# Ranking antibody Fv variants against a Bacillota RNA-binding protein

The target is the RNA-binding protein SAMN04488025_12223 from Bacillota: MSYEKVKEAKSLLIGTKQTKKAIEQGKVQEVVVAQDADQHVISPVISMCRNRGIAVTYVDSMKELGKACGIEVGAATAAILKE

The starting Fv, with heavy (HC) and light (LC) chains each numbered sequentially: VH: QVQLVQSGAEVKKPGSSVKVSCKASGYNSLYYWISWVRQAPGQGLEYLGIIRMWNGITNYNEKFKGRVTITADKSTSTAYMELSSLRSEDTAVYYCARAKQEIRGVSYSIRVWGQGTMVTVSS VL: DVVMTQSPLSLPVTLGQPASISCRSSQSLLDSFDFTYLYWFQQRPGQSPRRLIYKVSNRDSGVPDRFSGSGSGTDFTLKISRVEAEDVGVYYCMQNRKNPYTFGQGTKLEIK

Structure prediction before any mutation:
């Protein structure tokens, strides 16, 4: 489980719509995805990452991912930004 | 509930240093940030910098780079701000404030503030 | 640094009347992810600042609905629809898009 990548990241972007924009802009180093999220929400993000060679790390819980990101709600995805 | 409690007022001579503490209570995690903001008497708010409590990563206002050091002790949930080479214009109330990761943005949102610590620099 | 310019700096208002505070940033606060990094804080006399508005127009929990925020890009406004005695204090806009985070000069709201 790689909640540590999120806990230690210098720059995070949370939200699937914004994550897709950041992927398209070439600003994403890696994406962390919660497996208990709605598959309709996360599948497009995973697909975009694969098509661009962006690493995807899976974690088991939206609740724990949100906590690791430093937010008060669950997170389906967390994008670790370059730089 | 969630509180930030700062150390008490300080009176300092020019050329010395001050270290202000900020203890967070009521939080279940260390994945938040503590920012430092000061306010000179009768004046506005001035950002000094921010620290991530979990790993100690900092970002400073360049105006204070070289004089300000922000540190964290995660075992006590306490952040510290040290300002060196004090001058009379450093007389201010120093606030800590908790910040959280923005959802849909990349920055950190300041919301919860400590009570402030008055630092007086006088000869 | 992003310069945040507020007007007016002093705002005497009659109880029950509306108040409007302008904040202008020297750079756009809108990023390429459609996020706008603009916040409003209230500081009552003798107190720590309190966040009122986040992300231009969203009221914080416990903030009365007579407070509203609006604007885009570089131009932002805080409005109080009917000023009450408890609204006395200094109001600051703030940006966190660019380091360092910067505040406006403050607008002191007073009851006439």
């Amino acid at each position: 489980m790689s909640y540590e990548k999120v806990k230690e990241a210098k720059s995070l972007l949370i939200g699937t719509k914004q994550t897709k924009k950041a992927i398209e802009q070439g600003k994403v180093q890696e994406v962390v995805v919660a497996q208990d999220a709605d598959q309709h929400v996360i599948s497009p993000v995973i697909s975009m990452c694969r098509n661009r060679g962006i690493a995807v790390t899976y974690v088991d819980s939206m609740k724990e991912l949100g906590k690791a990101c430093g937010i008060e709600v669950g997170a389906a995805t967390a994008a670790i930004l370059k730089e | 509930q969630v509180q930030l409690v700062q150390s008490g007022a300080e009176v300092k001579k020019p050329g010395s240093s001050v270290k202000v503490s900020c203890k967070a209570s009521g939080y279940n995690s260390l994945y938040y940030w503590i920012s430092w903001v000061r306010q000179a008497p009768g004046q506005g708010l001035e950002y000094l910098g921010i620290i991530r409590m979990w790993n100690g990563i900092t970002n400073y206002n360049e105006k204070f780079k070289g004089r300000v050091t922000i540190t964290a002790d995660k075992s006590t949930s306490t952040a510290y701000m040290e300002l060196s080479s004090l001058r009379s214009e450093d007389t201010a109330v120093y606030y800590c404030a908790r910040a959280k990761q923005e959802i849909r943005g990349v920055s950190y949102s300041i919301r919860v503030w400590g009570q402030g610590t008055m630092v007086t620099v006088s000869s | 640094d992003v310069v945040m310019t507020q007007s007016p700096l002093s705002l005497p208002v009659t109880l029950g009347q509306p108040a409007s505070i302008s904040c202008r940033s020297s750079q756009s606060l809108l990023d390429s992810f459609d996020f706008t990094y603009l916040y409003w804080f209230q500081q009552r006399p003798g107190q720590s600042p309190r966040r009122l508005i986040y992300k231009v127009s969203n009221r914080d929990s416990g903030v009365p609905d007579r407070f509203s925020g609006s604007g885009s890009g570089t131009d932002f406004t805080l409005k109080i629809s009917r000023v009450e005695a408890e609204d006395v204090g200094v109001y600051y806009c703030m940006q966190n898009r660019k380091n360092p985070y910067t505040f406006g000069q403050g607008t002191k709201l007073e009851i006439k």

Every structure and mutational effect described here comes from computational prediction, not from measurement.

## Step 1: HC N55S

Does HC N55S enhance binding to the target? Yes, it is predicted to. In CDR-H2, asparagine grazes target K7 and E8, while serine grazes only K7. Nearby HC I57 now rests against target E8, although HC R98 loses its salt bridge to target E72. The smaller residue may let the loop settle better, and this variant becomes the current lead.

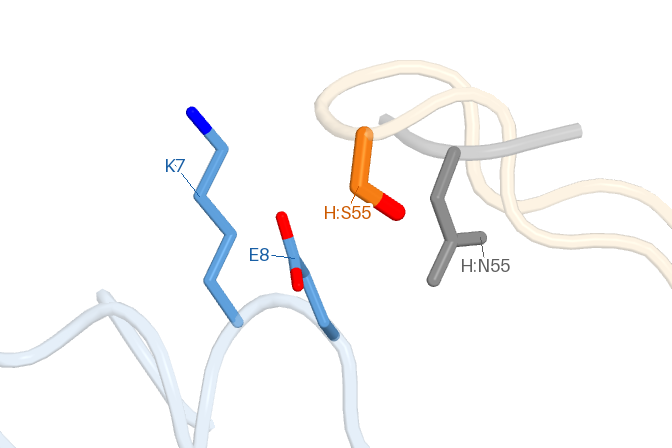
HC N55S near target K7 and E8, with the old side chain gray, the new one orange and target residues blue. Dashes in these pictures mark polar contacts in a single prediction; the text goes by what most predictions agree on, which may be fewer bonds.

## Step 2: HC M53I

What verdict would you give HC M53I? Favourable; predicted binding goes up. Neither methionine nor isoleucine makes lasting contact with the target from this CDR-H2 position, so the contacts do not explain the gain. The mutation is carried forward.

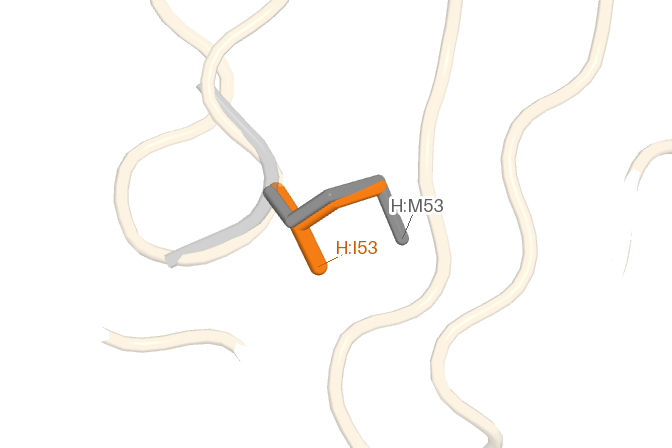
HC M53I, with no target residue close enough to draw.

## Step 3: HC R104D

Would HC R104D tend to improve or spoil binding? It is predicted to spoil it badly. In CDR-H3, arginine lies against target Q18 and shares a backbone hydrogen bond with target I14. With aspartate, the binder cannot be placed reliably. A short, charged acid may be costly to strip of water here, and arginine stays.

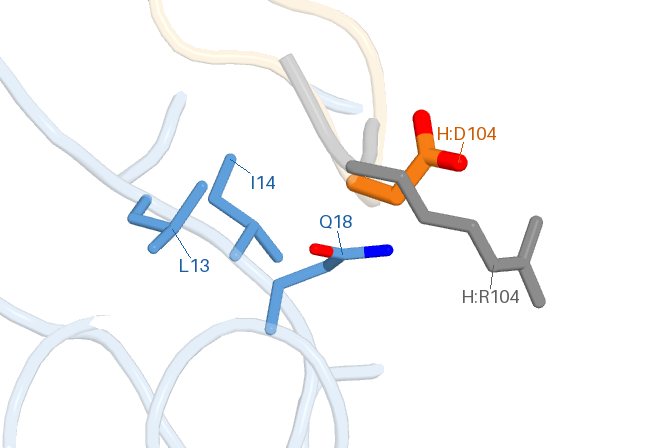
HC R104D with target L13, I14 and Q18.

## Step 4: HC W54Y

Does HC W54Y strengthen binding? No, predicted binding is essentially unaltered. The CDR-H2 tryptophan leans on target K7; tyrosine does too, and also touches and hydrogen-bonds to target E4. Contacts lost by HC Y31, LC S32 and LC F33 may offset that addition. The current lead keeps tryptophan.

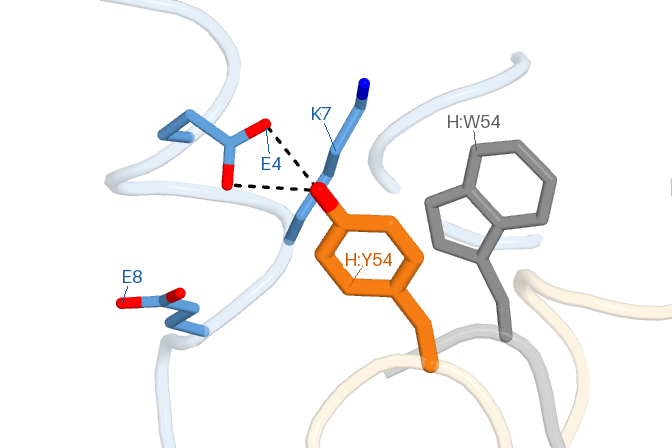
HC W54Y beside target E4, K7 and E8.

## Step 5: HC Y31W

How would you judge HC Y31W? Unfavourable; computed binding goes down. This CDR-H1 tyrosine fits against target K67, G70, I71 and E72, whereas tryptophan meets K7 and K67. HC Y27 gains a hydrogen bond to target K67, but the larger ring's departure from the G70–E72 loop may cost more. Tyrosine is retained.

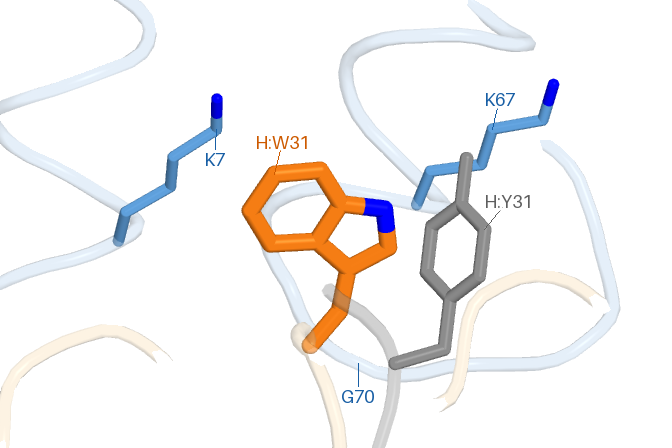
HC Y31W with target K7, K67 and G70, the old binder laid onto the new pose.

## Step 6: HC I57F

Is HC I57F likely to improve or spoil binding? In the prediction, it seems to do neither. From CDR-H2, isoleucine touches target E8 and K10. Phenylalanine keeps only K10, while HC Q101 gains contact with target L12. Extra hydrophobic bulk appears to offer little, and the mutation is set aside.

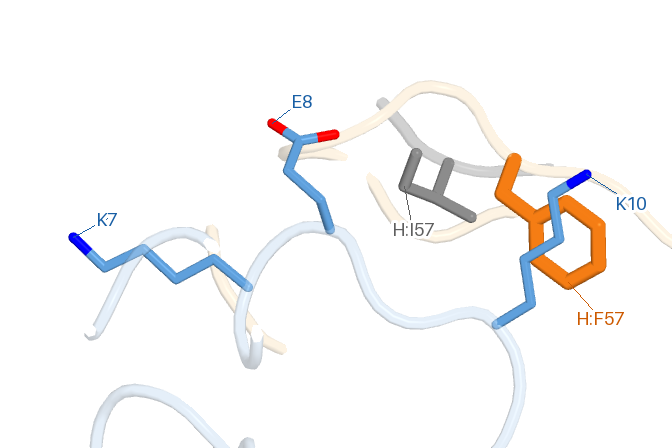
HC I57F near target K7, E8 and K10.

## Step 7: HC I103D

Does HC I103D enhance binding? No, it sharply reduces predicted binding. The CDR-H3 isoleucine makes a hydrophobic contact with target I71, and the aspartate variant has no dependable docking arrangement. Placing a charge against that nonpolar side chain is a plausible cause. Isoleucine stays.

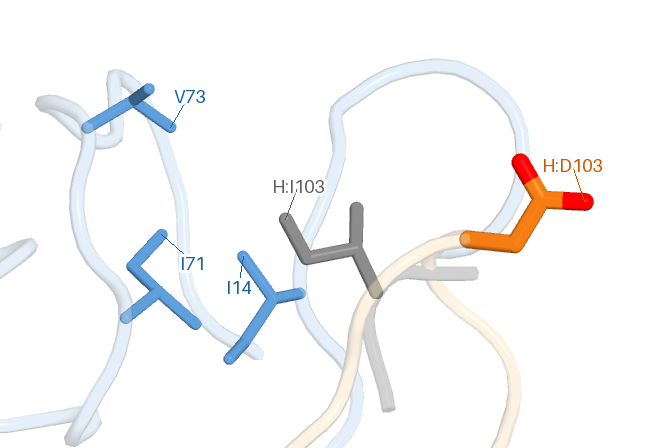
HC I103D with target I14, I71 and V73.

## Step 8: HC I57N

What is your verdict on HC I57N? Favourable; modelled binding rises. Isoleucine's packing against target E8 and K10 gives way to a hydrogen bond from asparagine to the E8 backbone, and HC W54 gains one to target E4. A small amide seems to suit this polar patch better than isoleucine or phenylalanine. It joins the current lead.

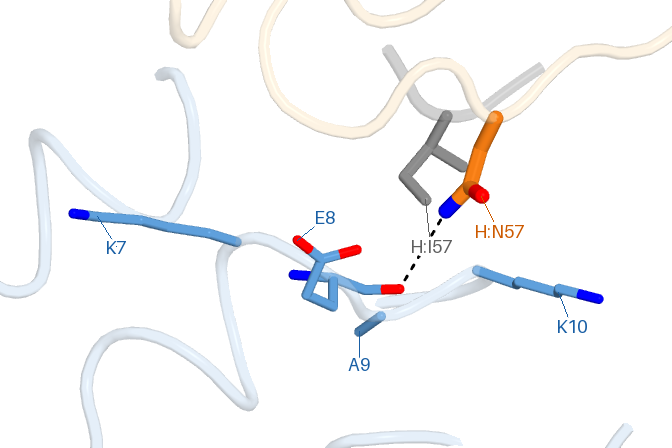
HC I57N beside target K7, E8, A9 and K10.

## Step 9: HC S55R

Would you expect HC S55R to improve or spoil binding? It is predicted to spoil it severely. Serine now rests against target E8, and arginine adds a salt bridge there. However, hydrogen bonds disappear from HC W54 to target E4, HC N57 to target E8, and HC Q101 to target G70. The long side chain may form its ion pair by displacing its neighbours, so serine remains.

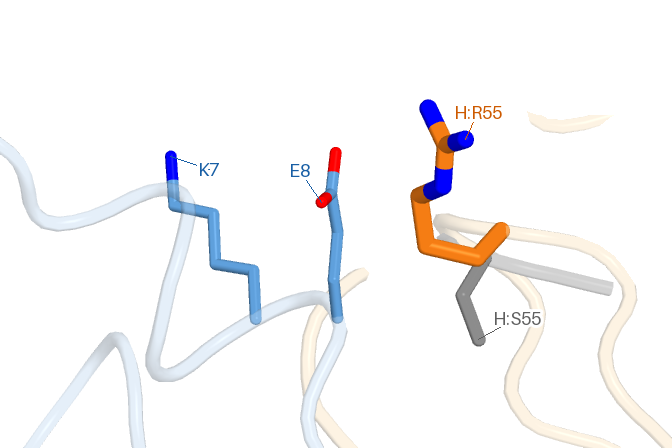
HC S55R near target K7 and E8.

## Step 10: HC R104Y

Does HC R104Y increase binding? No, computed binding is about the same. Tyrosine preserves arginine's backbone bond to target I14 and its contact with Q18, and also reaches G15. Positive charge therefore looks dispensable: both residues offer a packing surface that aspartate largely lacks. The current lead keeps arginine.

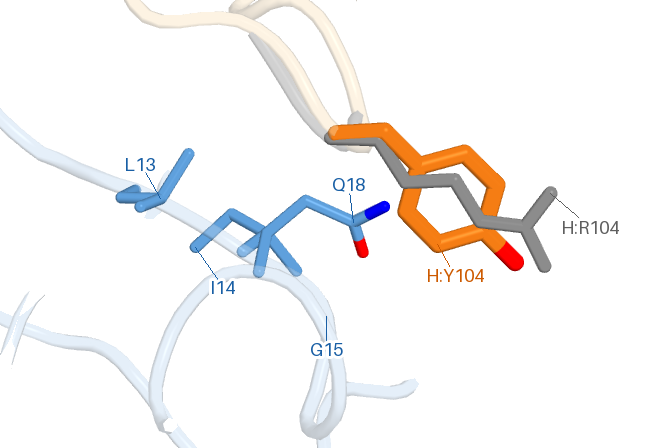
HC R104Y with target L13, I14, G15 and Q18.

## Step 11: HC Q101L

How would you rate HC Q101L? Strongly unfavourable; predicted binding plunges. This CDR-H3 glutamine hydrogen-bonds to the backbone of target L12, touches L12 and I71, and pairs its own backbone with G70. The leucine variant yields no trustworthy placement, perhaps because its side chain cannot form hydrogen bonds. Glutamine is retained.

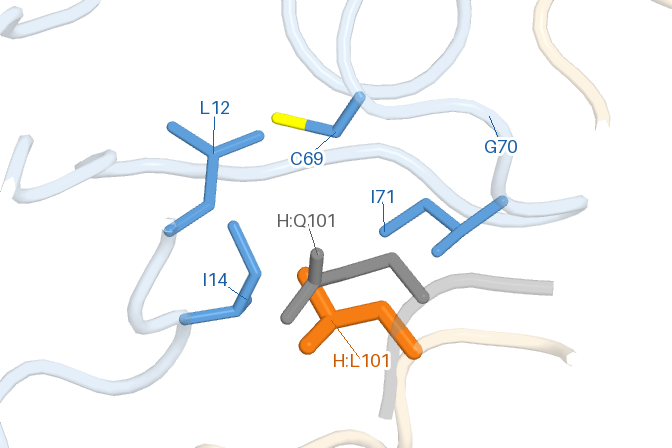
HC Q101L among target L12, I14, C69, G70 and I71.

## Step 12: HC W54A

Does HC W54A tend to help or harm binding? It is expected to harm it. Tryptophan hydrogen-bonds to target E4 and lies against K7, while alanine holds no stable contact. HC Y31 also loses its hydrogen bond to target K7, and HC R52 its bond to the target V6 backbone. An aromatic ring may brace this whole patch, and tryptophan stays.

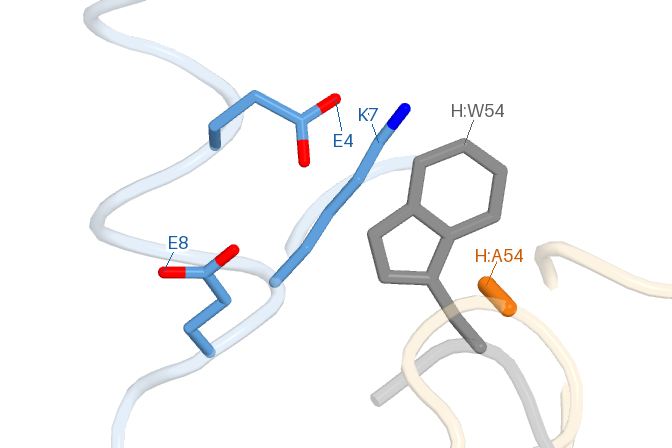
HC W54A near target E4, K7 and E8.

## Step 13: LC S32T

Does LC S32T enhance binding? No, modelled binding hardly changes. This CDR-L1 serine hydrogen-bonds to target Q25 and K27, and its backbone also bonds to Q25. Threonine retains only the side-chain bond to Q25, suggesting that the others matter little here. The mutation is not adopted.

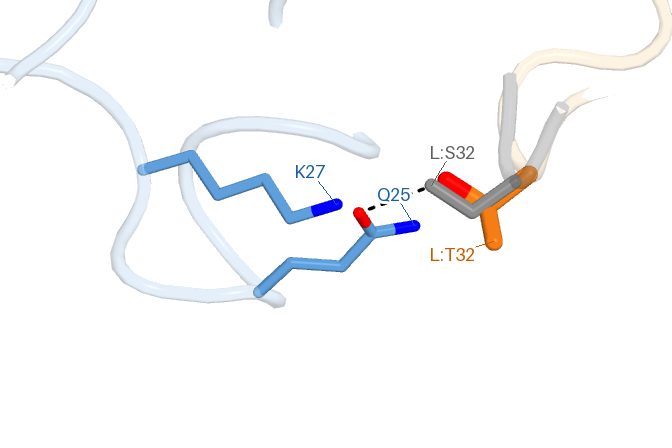
LC S32T beside target Q25 and K27.

## Step 14: HC Y108K

What verdict would you give HC Y108K? Favourable; predicted binding goes up. The CDR-H3 tyrosine hydrogen-bonds to the backbone of target K10, whereas lysine has no persistent partner. The salt bridge from HC R98 to target E72 and the contact of HC V106 with target L81 also vanish. These losses leave the improvement unexplained, but lysine enters the current lead.

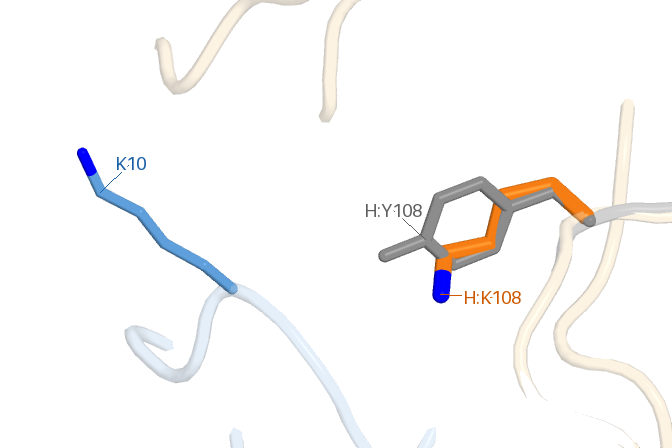
HC Y108K near target K10.

## Step 15: HC Q101N

Would HC Q101N tend to improve or spoil binding? It is predicted to spoil it greatly. Asparagine keeps the backbone pairing with target G70, but hydrogen-bonds to the backbone of C69 instead of L12, and touches I14 instead of I71. The shorter amide probably cannot reach target L12, and a restored salt bridge from HC R98 to target E72 does not compensate. Glutamine stays.

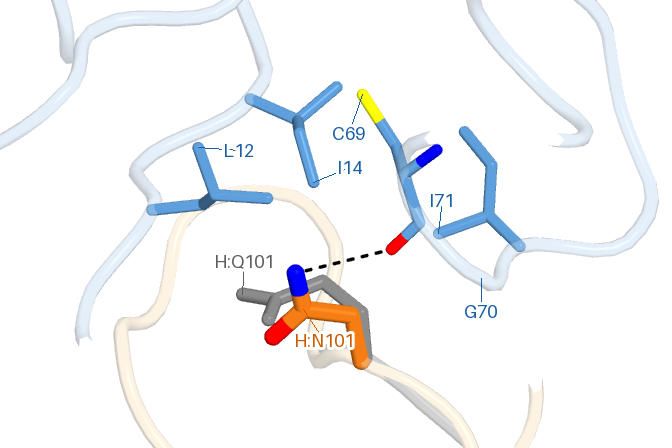
HC Q101N among target L12, I14, C69, G70 and I71.

## Step 16: HC W54Y in a different background

With HC N57 and HC K108 present, does HC W54Y enhance binding? No, predicted binding is again about level. Both rings touch target K7 and hydrogen-bond to E4, so they appear to do the same job. Tyrosine's added packing against target E4, and new contacts from HC Y27 and HC R98, bring no clear benefit. Tryptophan is kept.

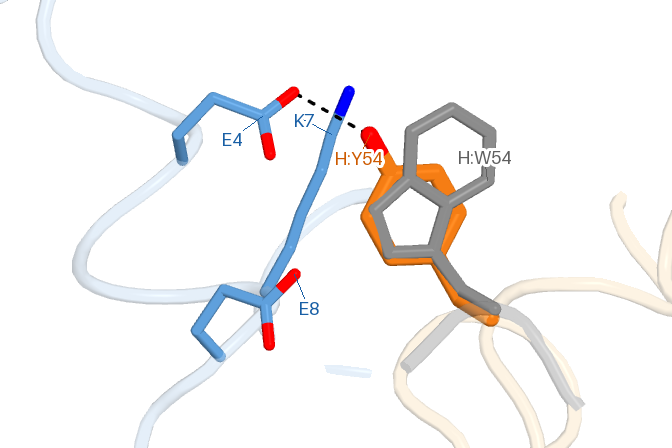
HC W54Y with target E4, K7 and E8.

## Step 17: HC Q101L in a different background

How would you judge HC Q101L alongside HC K108? Very unfavourable; computed binding falls steeply. This time leucine nestles against target L12, I14 and I71 and retains the G70 backbone pairing, but glutamine's hydrogen bond to L12 is absent. LC S32 and LC F33 lose contacts too. Hydrophobic packing apparently cannot replace that bond, and the current lead stands.

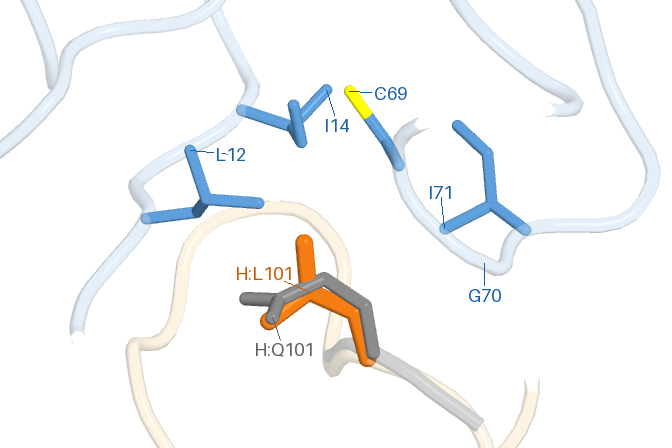
HC Q101L beside target L12, I14, C69, G70 and I71.

## Step 18: HC G105N

Is HC G105N likely to improve or spoil binding? It is expected to spoil it badly. Both residues merely brush target L12 and L13 from CDR-H3. Elsewhere, LC S32 trades its hydrogen bonds with target Q25 for one with K21, and LC F33 leaves target K27. Glycine may allow a loop shape that keeps the light chain seated, and it is retained.

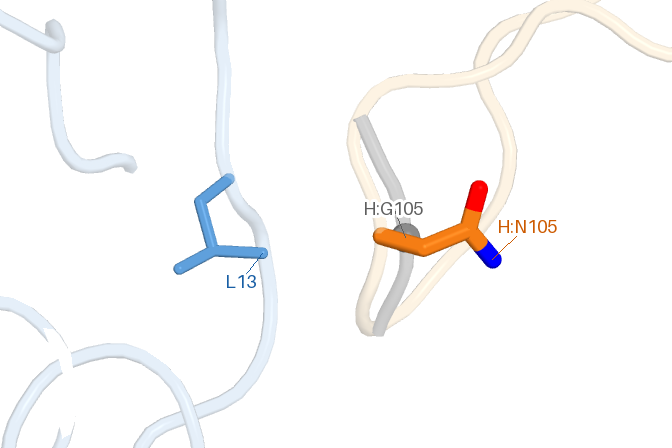
HC G105N near target L13.

## What the predictions favour

The best design of the series carries HC M53I/N55S/I57N/Y108K. Its modelled interface is confident, and its predicted binding is far better than that of the starting Fv.

Its sequence: VH: QVQLVQSGAEVKKPGSSVKVSCKASGYNSLYYWISWVRQAPGQGLEYLGIIRIWSGNTNYNEKFKGRVTITADKSTSTAYMELSSLRSEDTAVYYCARAKQEIRGVSKSIRVWGQGTMVTVSS VL: DVVMTQSPLSLPVTLGQPASISCRSSQSLLDSFDFTYLYWFQQRPGQSPRRLIYKVSNRDSGVPDRFSGSGSGTDFTLKISRVEAEDVGVYYCMQNRKNPYTFGQGTKLEIK

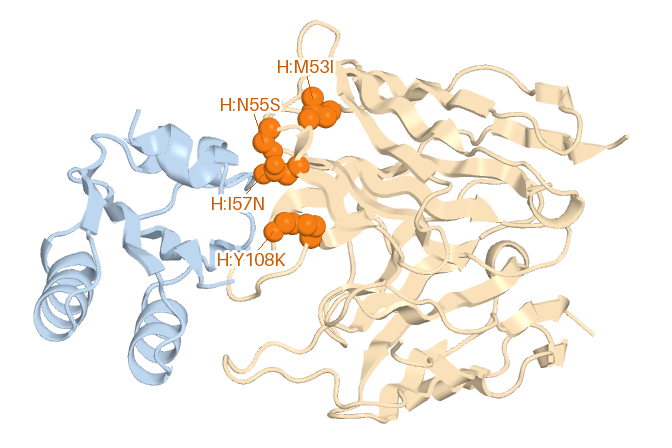
The final complex, with the target pale blue, the binder pale orange and side chains that differ from the start as orange spheres.

The predictions favour a CDR-H3 that engages target L12–I14 and G70–E72. They call for glutamine at HC 101 to reach the target L12 backbone, a hydrophobic residue at HC 103 against target I71, arginine or tyrosine at HC 104 against target Q18, and glycine at HC 105.

Around target E4, K7 and E8, they prefer a hydrogen-bonding aromatic at HC 54, a small serine at HC 55, asparagine at HC 57, and tyrosine over tryptophan at HC 31. HC I53 and HC K108 are favoured without steady target contact. Salt bridges from HC K100 to target E72 and LC D34 to target K21, and LC F33 against target L13, A22 and K27, also feature in the modelled interface, though these positions go unvaried.

The predictions argue against aspartate at HC 103 or 104, a shorter or nonpolar residue at HC 101, asparagine at HC 105, and removing the ring at HC 54. They also disfavour arginine at HC 55, where a new salt bridge comes with the loss of existing hydrogen bonds.